# Exploring a minibinder's interface with a Sel1 repeat protein

The target is a Sel1 repeat family protein from a Thermoleophilaceae bacterium.

Target sequence: MRPSALSVLCATALLLGLSGCGREEPAVLSPACREGSGPVLRALRQAPSPVSLDGTPLSSCLRDAGDGGDLRDVGIGYLDAASTLATAAEKDPRGREALRLGYLIGAAHRGASSDQGPASEMVRRLDNEATRADKGSAAFRRGERAGQRGG

Starting minibinder: MLEELLKLSPKEFLDYLDKKQAEQKKALKNNPNASKEEKRKAAEEFAKEQRKIRREYIKKHPEQEEILFLYEQINEEISKRVLD

Here is the predicted structure of the unmutated complex.
Amino acid sequence: MRPSALSVLCATALLLGLSGCGREEPAVLSPACREGSGPVLRALRQAPSPVSLDGTPLSSCLRDAGDGGDLRDVGIGYLDAASTLATAAEKDPRGREALRLGYLIGAAHRGASSDQGPASEMVRRLDNEATRADKGSAAFRRGERAGQRGG
Amino acid sequence: MLEELLKLSPKEFLDYLDKKQAEQKKALKNNPNASKEEKRKAAEEFAKEQRKIRREYIKKHPEQEEILFLYEQINEEISKRVLD
């Protein structure tokens, strides 16, 4: 046995390590994610039960938005929904709209938790809308927990 | 003054932009003697100054360009949809 043969095998093994399979498949954004606040508000009526847009969780819409145009369209729908809910939550801090707003916020945080880029801007804006509500209320916190878990 | 803004973290800078926009909106609303043309001109000058500040911030923080572009696109779209 010659040391030259073993050395060649070690070098070959190092080169083979370059062909790893760690590439994630790109997600396809559901068209339902981009249909604006109406569908979002209607779906949120199910909170704290799991909420989806044609089977796509709210968090997945943010996670799966692959470009700035998609993210803008999803984000505008969520922001309009949040504004509507926050207006109602100002008047009724412990009502259903406060719970639904919490759910949307929790789902958005869930969707952006693995992406520090442009999705974080959507979360920042949604958090700003939520400041109009009583975020310490039991209704808001209950919704937020449900959205974080399964939104 | 610009140097101070360029040192803000990305979140702080976005919050600064929001604060300035809210201040401008309030100032225009609270000036009943301003003509329609004076308000339009003030809005144009504000927008021009804000674009300059954002461009300088991006030069210092090039990784923020995509986020700041999205910020502007969202504001523009919201302005179009405030007809409710």
């Amino acid at each position: 046995m010659r040391p030259s043969a073993l050395s060649v095998l070690c070098a070959t093994a190092l080169l083979l390590g370059l062909s790893g399979c760690g590439r994630e498949e790109p997600a396809v954004l559901s068209p339902a994610c981009r249909e604006g606040s109406g569908p979002v508000l209607r779906a949120l009526r199910q909170a704290p039960s799991p909420v989806s847009l044609d089977g796509t969780p709210l968090s997945s819409c943010l996670r799966d938005a692959g470009d700035g145009g998609d993210l803008r369209d999803v984000g505008i729908g969520y922001l309009d929904a949040a504004s509507t809910l926050a207006t109602a939550a100002e008047k009724d801090p412990r009502g259903r709209e406060a719970l639904r707003l919490g759910y949307l916020i929790g789902a958005a945080h869930r969707g952006a938790s693995s992406d520090q880029g442009p999705a974080s801007e959507m979360v920042r804006r949604l958090d700003n809308e939520a400041t109009r509500a009583d975020k310490g209320s039991a209704a808001f916190r209950r919704g937020e927990r449900a959205g974080q878990r399964g939104g | 003054m610009l140097e101070e803004l360029l040192k803000l973290s990305p979140k702080e800078f976005l919050d600064y932009l929001d604060k300035k926009q809210a201040e401008q909106k309030k100032a225009l609303k609270n000036n009943p003697n301003a003509s329609k043309e004076e308000k339009r001109k003030a809005a144009e000058e504000f927008a021009k100054e804000q674009r300059k500040i954002r461009r300088e911030y991006i030069k210092k923080h090039p990784e923020q360009e995509e986020i700041l572009f999205l910020y502007e696109q969202i504001n523009e779209e919201i302005s179009k949809r405030v007809l409710d």

Every structure and effect on binding here is a prediction model's presumably reasonable guess, and none has been measured.

## 1. L70Y and N75W

The first design puts two large aromatic side chains on the binder's fourth helix. The starting binder cannot be placed reliably on the target, so L70 and N75 have no contacts to report.

The predicted effect on binding is negative. The variant's placement is also uncertain, leaving no structural explanation, and the starting sequence remains the incumbent.

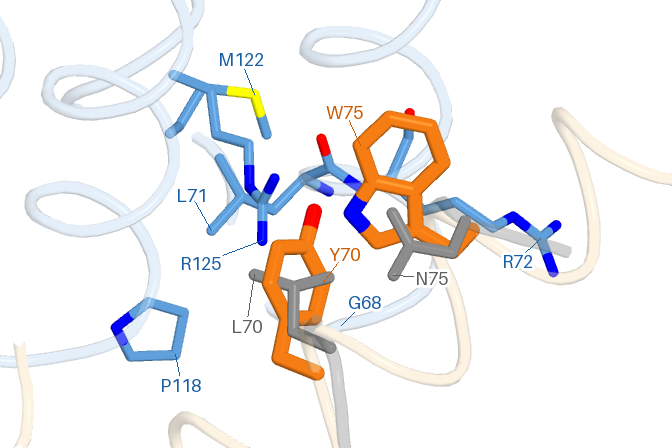
L70Y and N75W near target L71, R72, M122 and R125, with old side chains in gray, new ones in orange and target residues in blue. Each close-up shows one of several predicted models, with close polar atoms joined by dashes; some don't hold up in repeat predictions, and the text doesn't count them.

## 2. L14A and E66Q

L14A trims a leucine on the binder's second helix, while E66Q removes a negative charge from the fourth. Neither original residue has an identifiable partner.

Together they are expected to make binding weaker. No dependable complex emerges to show why, and both are dropped.

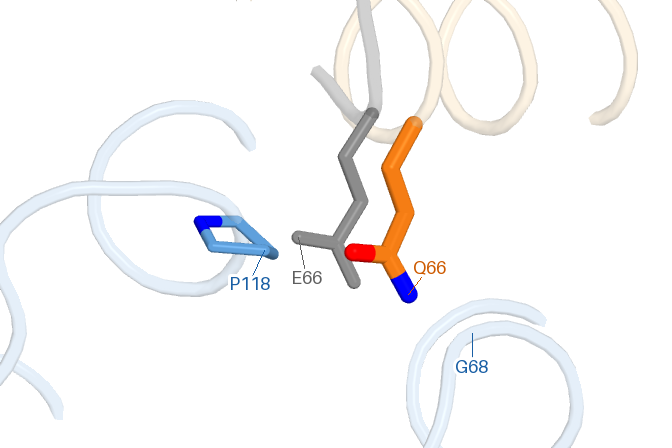
E66Q beside target G68 and P118.

## 3. I67E

Binder I67, a hydrophobic fourth-helix residue whose contacts are likewise unresolved, becomes a charged glutamate.

The model reports impaired binding. Losing a nonpolar surface could be the cost, but there is no trustworthy arrangement to check that against. The isoleucine stays.

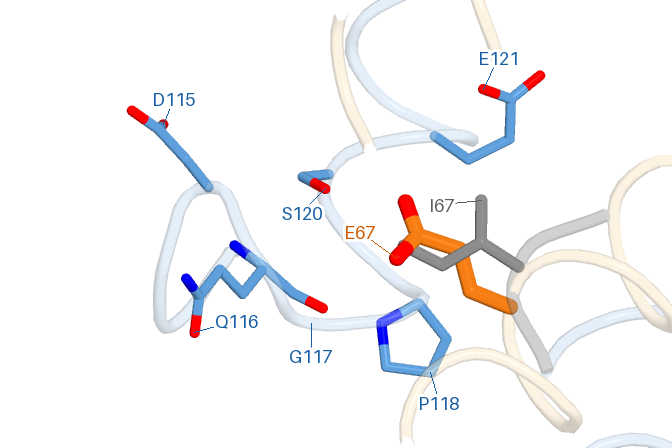
I67E with target Q116, G117, P118 and E121.

## 4. Y71E and I74L

On the same helix, a tyrosine gives way to glutamate and an isoleucine to leucine. Neither Y71 nor I74 has assignable contacts.

If tested, this design should come out far ahead of the incumbent. The binder now has a defined position. Its E71 lies against target E121 and forms a backbone hydrogen bond with target R125, while L74 nestles among target R72, I76, L79, M122 and R125. An acid plausibly suits this arginine-rich surface, and leucine's shape may fit the hydrophobic patch better. The mutations share the credit, and both carry forward.

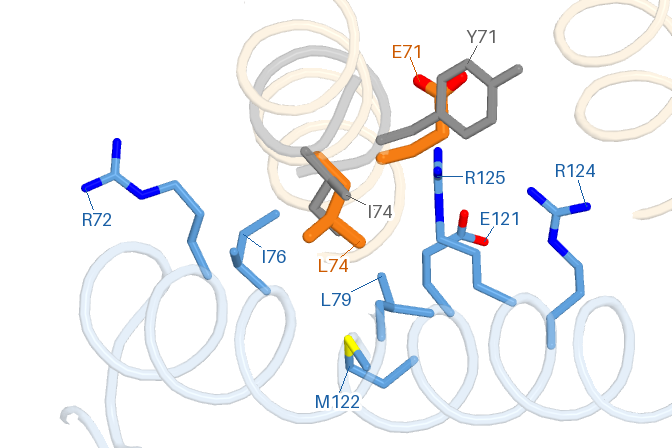
Y71E and I74L facing target R72, I76, L79, E121, M122 and R125.

## 5. L17M and E71F

Binder L17, which has no consistent target contact, becomes methionine. E71, the partner of target E121 and R125, becomes phenylalanine.

Predicted binding is much lower, and the binder no longer docks convincingly. A nonpolar ring among charged neighbors is the likelier culprit, although L17M could contribute. The incumbent stands.

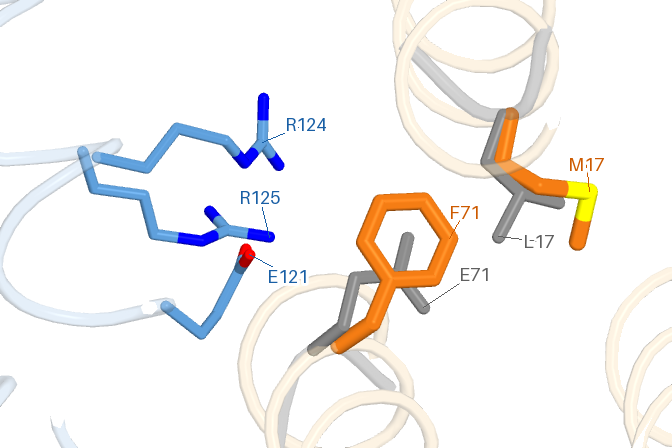
E71F and L17M laid onto the earlier design's pose, near target E121, R124 and R125.

## 6. L70Q and I78Q

Glutamine replaces two hydrophobic binder residues. L70 rests against target L71, R72, P118, E121 and M122, whereas I78 only grazes target R125.

The computed effect is strongly negative, and the binder's position becomes uncertain. Putting a polar amide against leucine, proline and methionine probably sacrifices hydrophobic packing. Neither mutation is kept.

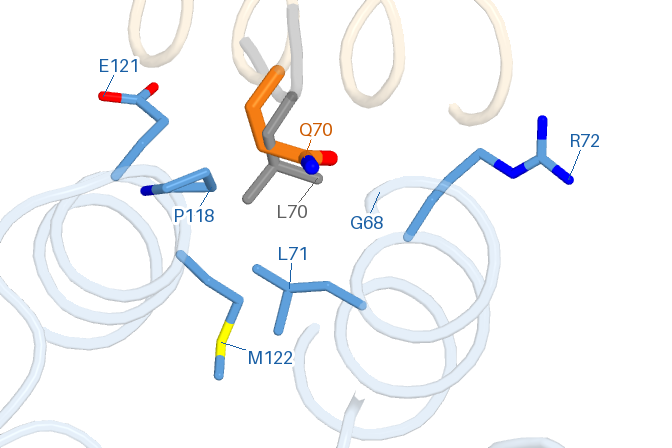
L70Q among target L71, R72, P118, E121 and M122.

## 7. L70F

Binder L70 now changes alone, presenting phenylalanine to the same target neighbors: L71, R72, P118, E121 and M122.

L70F makes predicted binding stronger and joins the incumbent. The ring keeps those partners and presumably fills the space between them more fully.

Elsewhere, binder D15 gains a salt bridge to target R124, and binder E77 and R81 settle against target R72 and I76, respectively. The binder gives up E71's backbone hydrogen bond, Q73's packing against target R72 and L74's contact with target L79.

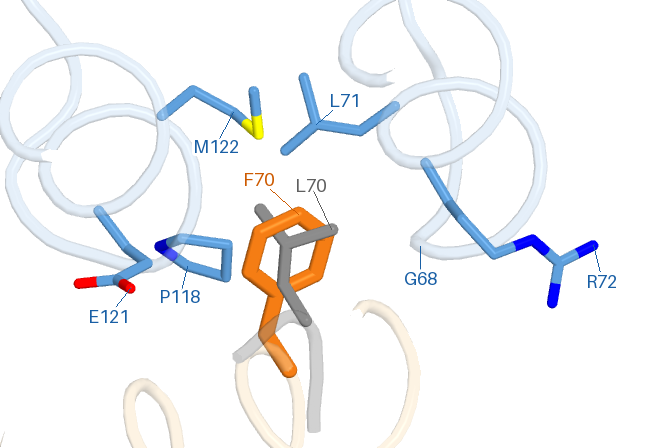
L70F surrounded by target L71, R72, P118, E121 and M122.

## 8. E71K and I78L

In the incumbent, E71 touches target E121 and forms a salt bridge with target R125, while I78 leans on target I76. This design reverses the charge of the first and reshapes the second.

The model indicates severely impaired binding, so both are discarded. K71 pairs with target E121 but sits close to the target's positive R124 and R125, where repulsion may outweigh the new bridge. Packing shifts could also matter: L78 only brushes the surface, and binder L74 trades target I76 for M122.

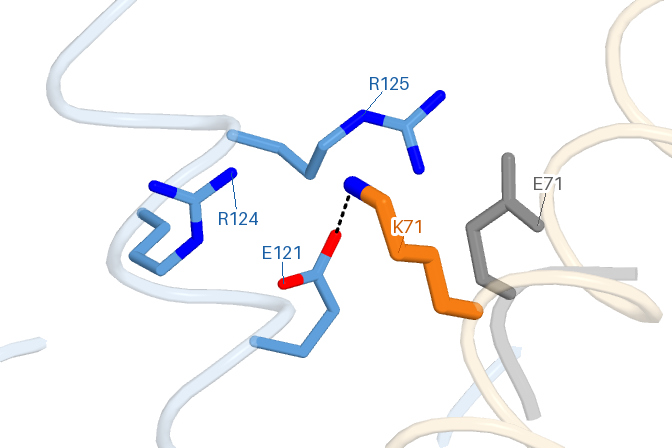
E71K next to target E121, R124 and R125.

## 9. E66Q and E77Q

Two binder glutamates become neutral amides of similar size. E66 sits against target P118, and E77 against target R72 and I76.

In a test, this pair should fall far behind the incumbent, which is retained. Q77 keeps its partners, Q66 scarcely reaches P118, and binder R81 even gains a salt bridge to target D80. These contacts hardly explain so large a drop. Lost negative charge, particularly near target R72, is one possible cause.

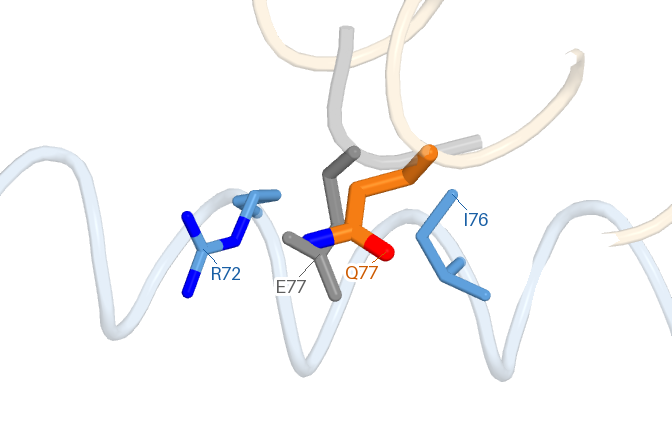
E77Q alongside target R72 and I76.

## 10. L14Q and D15Y

On the binder's second helix, L14 lies against target R124 and D15 forms a salt bridge with it. They become glutamine and tyrosine.

Modelled binding is much lower, and the pair is set aside. Q14 makes only glancing contact with R124, and Y15 finds no lasting partner. Binder E71 also ends up near the like charge of target E121. Looser packing or that repulsion may contribute, so the lost bridge cannot be singled out.

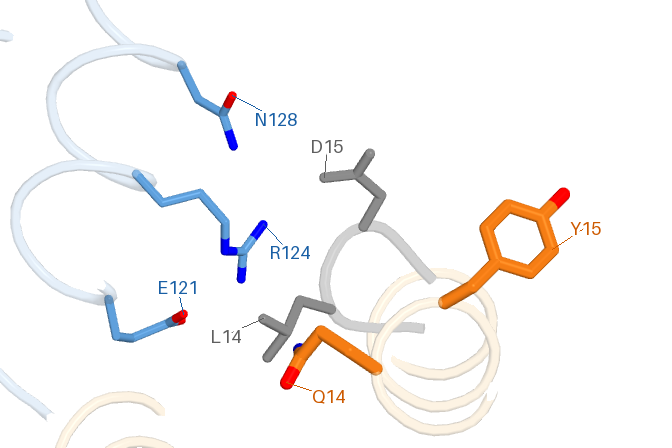
L14Q and D15Y with target E121, R124 and N128.

## 11. Q64M and Q73S

Binder Q64, which has no regular contact with the target, becomes methionine. Q73, which just skims target R72, shrinks to serine.

The predicted effect is positive, and this design becomes the incumbent. S73 hydrogen-bonds to R72, perhaps because a short side chain holds its polar group in place more easily than flexible glutamine. M64 still has no steady partner, though an indirect contribution is possible.

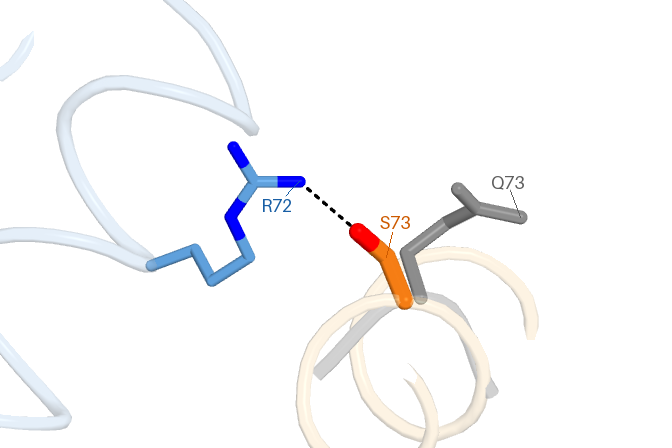
Q73S beside target R72.

## 12. E66D

Binder E66, resting on target P118, is shortened by one carbon while keeping its charge.

E66D is expected to make little difference to binding, and the incumbent keeps glutamate. D66 still reaches P118, although binder I78 loses its packing against target I76. The position seems to tolerate either acid.

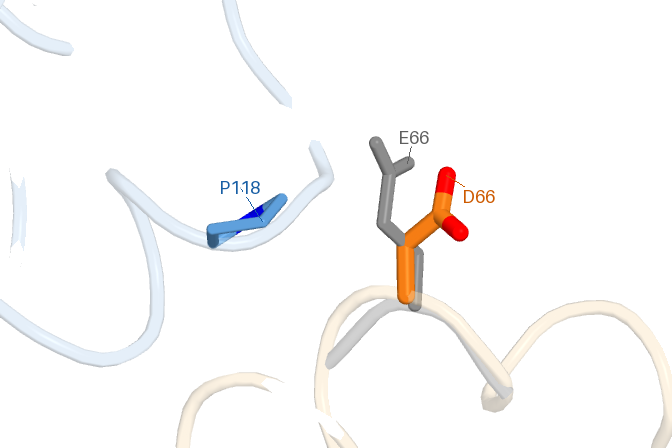
E66D next to target P118.

## 13. D15R and N75S

D15R reverses the charge of a binder residue that bridges to target R124. N75S shortens one that hydrogen-bonds to target R125.

The model predicts improved binding, and both mutations enter the incumbent. S75 preserves the hydrogen bond, while R15 has no stable target contact, so the D15 bridge appears dispensable. Binder L74 regains target L79 as binder I78 loses target I76. The smaller serine may let the helix settle differently, but neither mutation is tried alone.

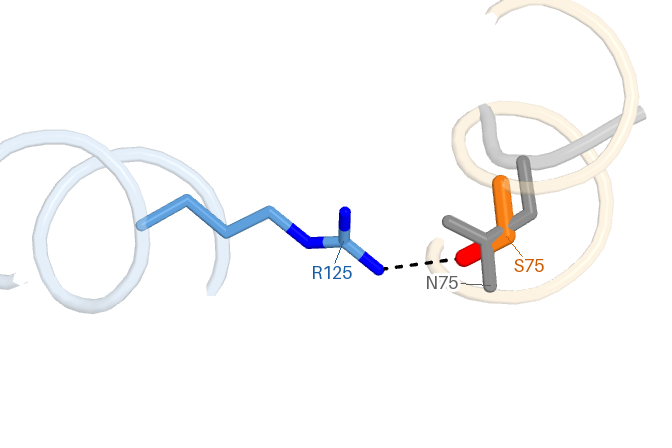
N75S beside target R125.

## 14. E71D and E77K

Binder E71, which touches target E121 and bridges to R125, shortens to aspartate. Binder E77, lying against target R72 and I76, becomes lysine.

If tested, this design should trail the incumbent by a wide margin, and it is not kept. The model finds no reliable binding arrangement. Aspartate may be too short for the bridge, lysine may repel R72, or both.

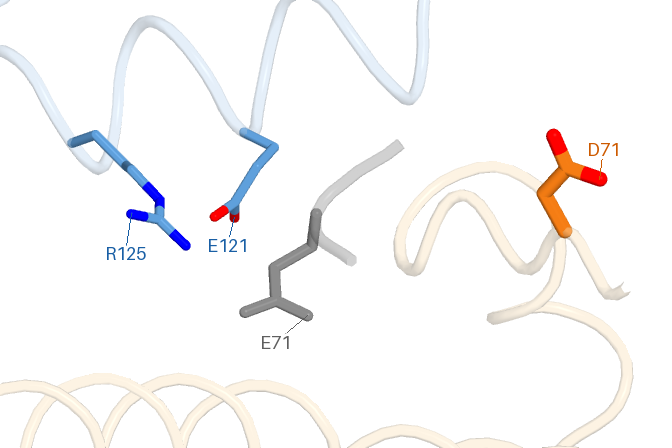
E71D laid onto the earlier design's pose, with target E121 and R125.

## 15. Q21N and E71M

Binder Q21, in faint contact with target R125, becomes asparagine. E71, that arginine's salt-bridge partner, becomes methionine.

Computed binding is far lower, with no dependable placement, so the incumbent holds. Methionine offers reach without charge, which suggests that the missing salt bridge matters, though Q21N may share the blame.

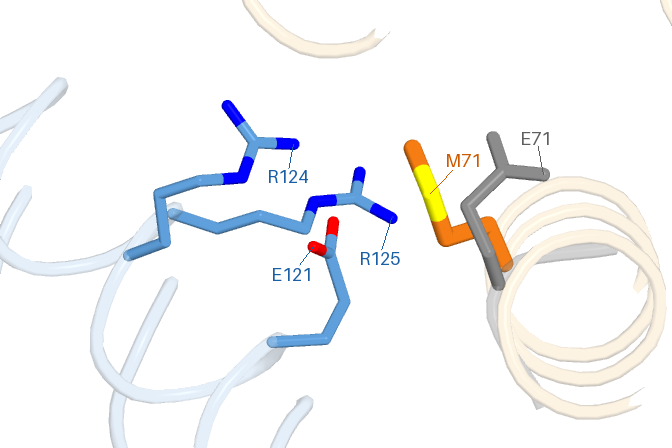
E71M near target E121, R124 and R125.

## 16. E66D

Aspartate again replaces binder E66 against target P118, this time in a design carrying R15 and S75.

The predicted effect is roughly neutral, and E66 stays. D66 now makes only light contact with P118, suggesting that close packing here contributes little.

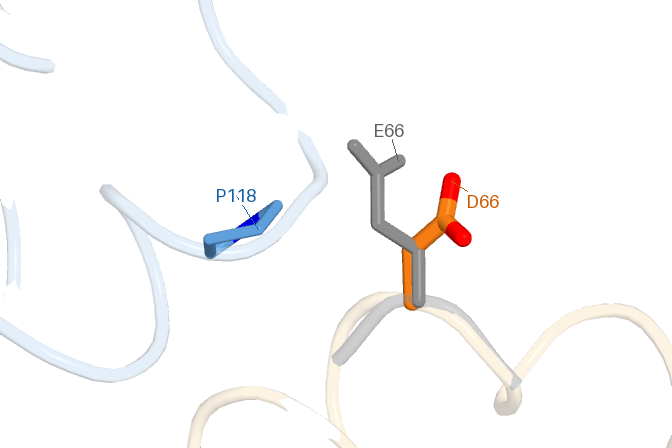
E66D with target P118.

## What this target wants from a binder

The best design overall is design 13, predicted to bind far better than the start. It carries D15R, Q64M, L70F, Y71E, Q73S, I74L and N75S.

Final sequence: MLEELLKLSPKEFLRYLDKKQAEQKKALKNNPNASKEEKRKAAEEFAKEQRKIRREYIKKHPEMEEILFFEESLSEEISKRVLD

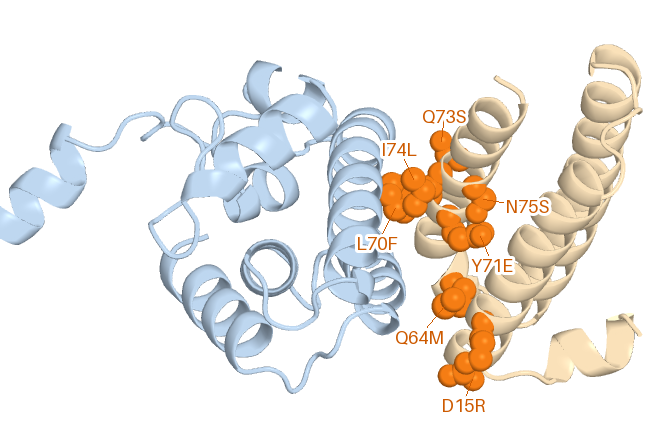
The final complex, with the target in pale blue, the binder in pale orange and side chains that differ from the start as orange spheres.

The predictions favor a hydrophobic center on the binder's fourth helix. Phenylalanine at 70, the only gain traced to a single mutation, covers target L71, P118 and M122. Leucine at 74 meets target I76 and L79. At the edges, binder E66, I67 and R81 touch target P118, G117 and I76, respectively.

Around that center, the favored side chains are acids and small hydrogen-bonding groups facing the target's arginines. Binder E71 and S75 engage target R125, while binder S73 and E77 engage target R72. From the second helix, L14 lies against target R124, and D18 bridges to it while hydrogen-bonding to target N128. Either acid serves at binder position 66, and position 15 does not need one.

The predictions argue against replacing binder E71, putting polar side chains at 14 or 70, or removing the negative charge at 66 or 77. Each warning comes from paired mutations. The case for glutamate at 71 is the most consistent, since every design that replaces it has much weaker predicted binding.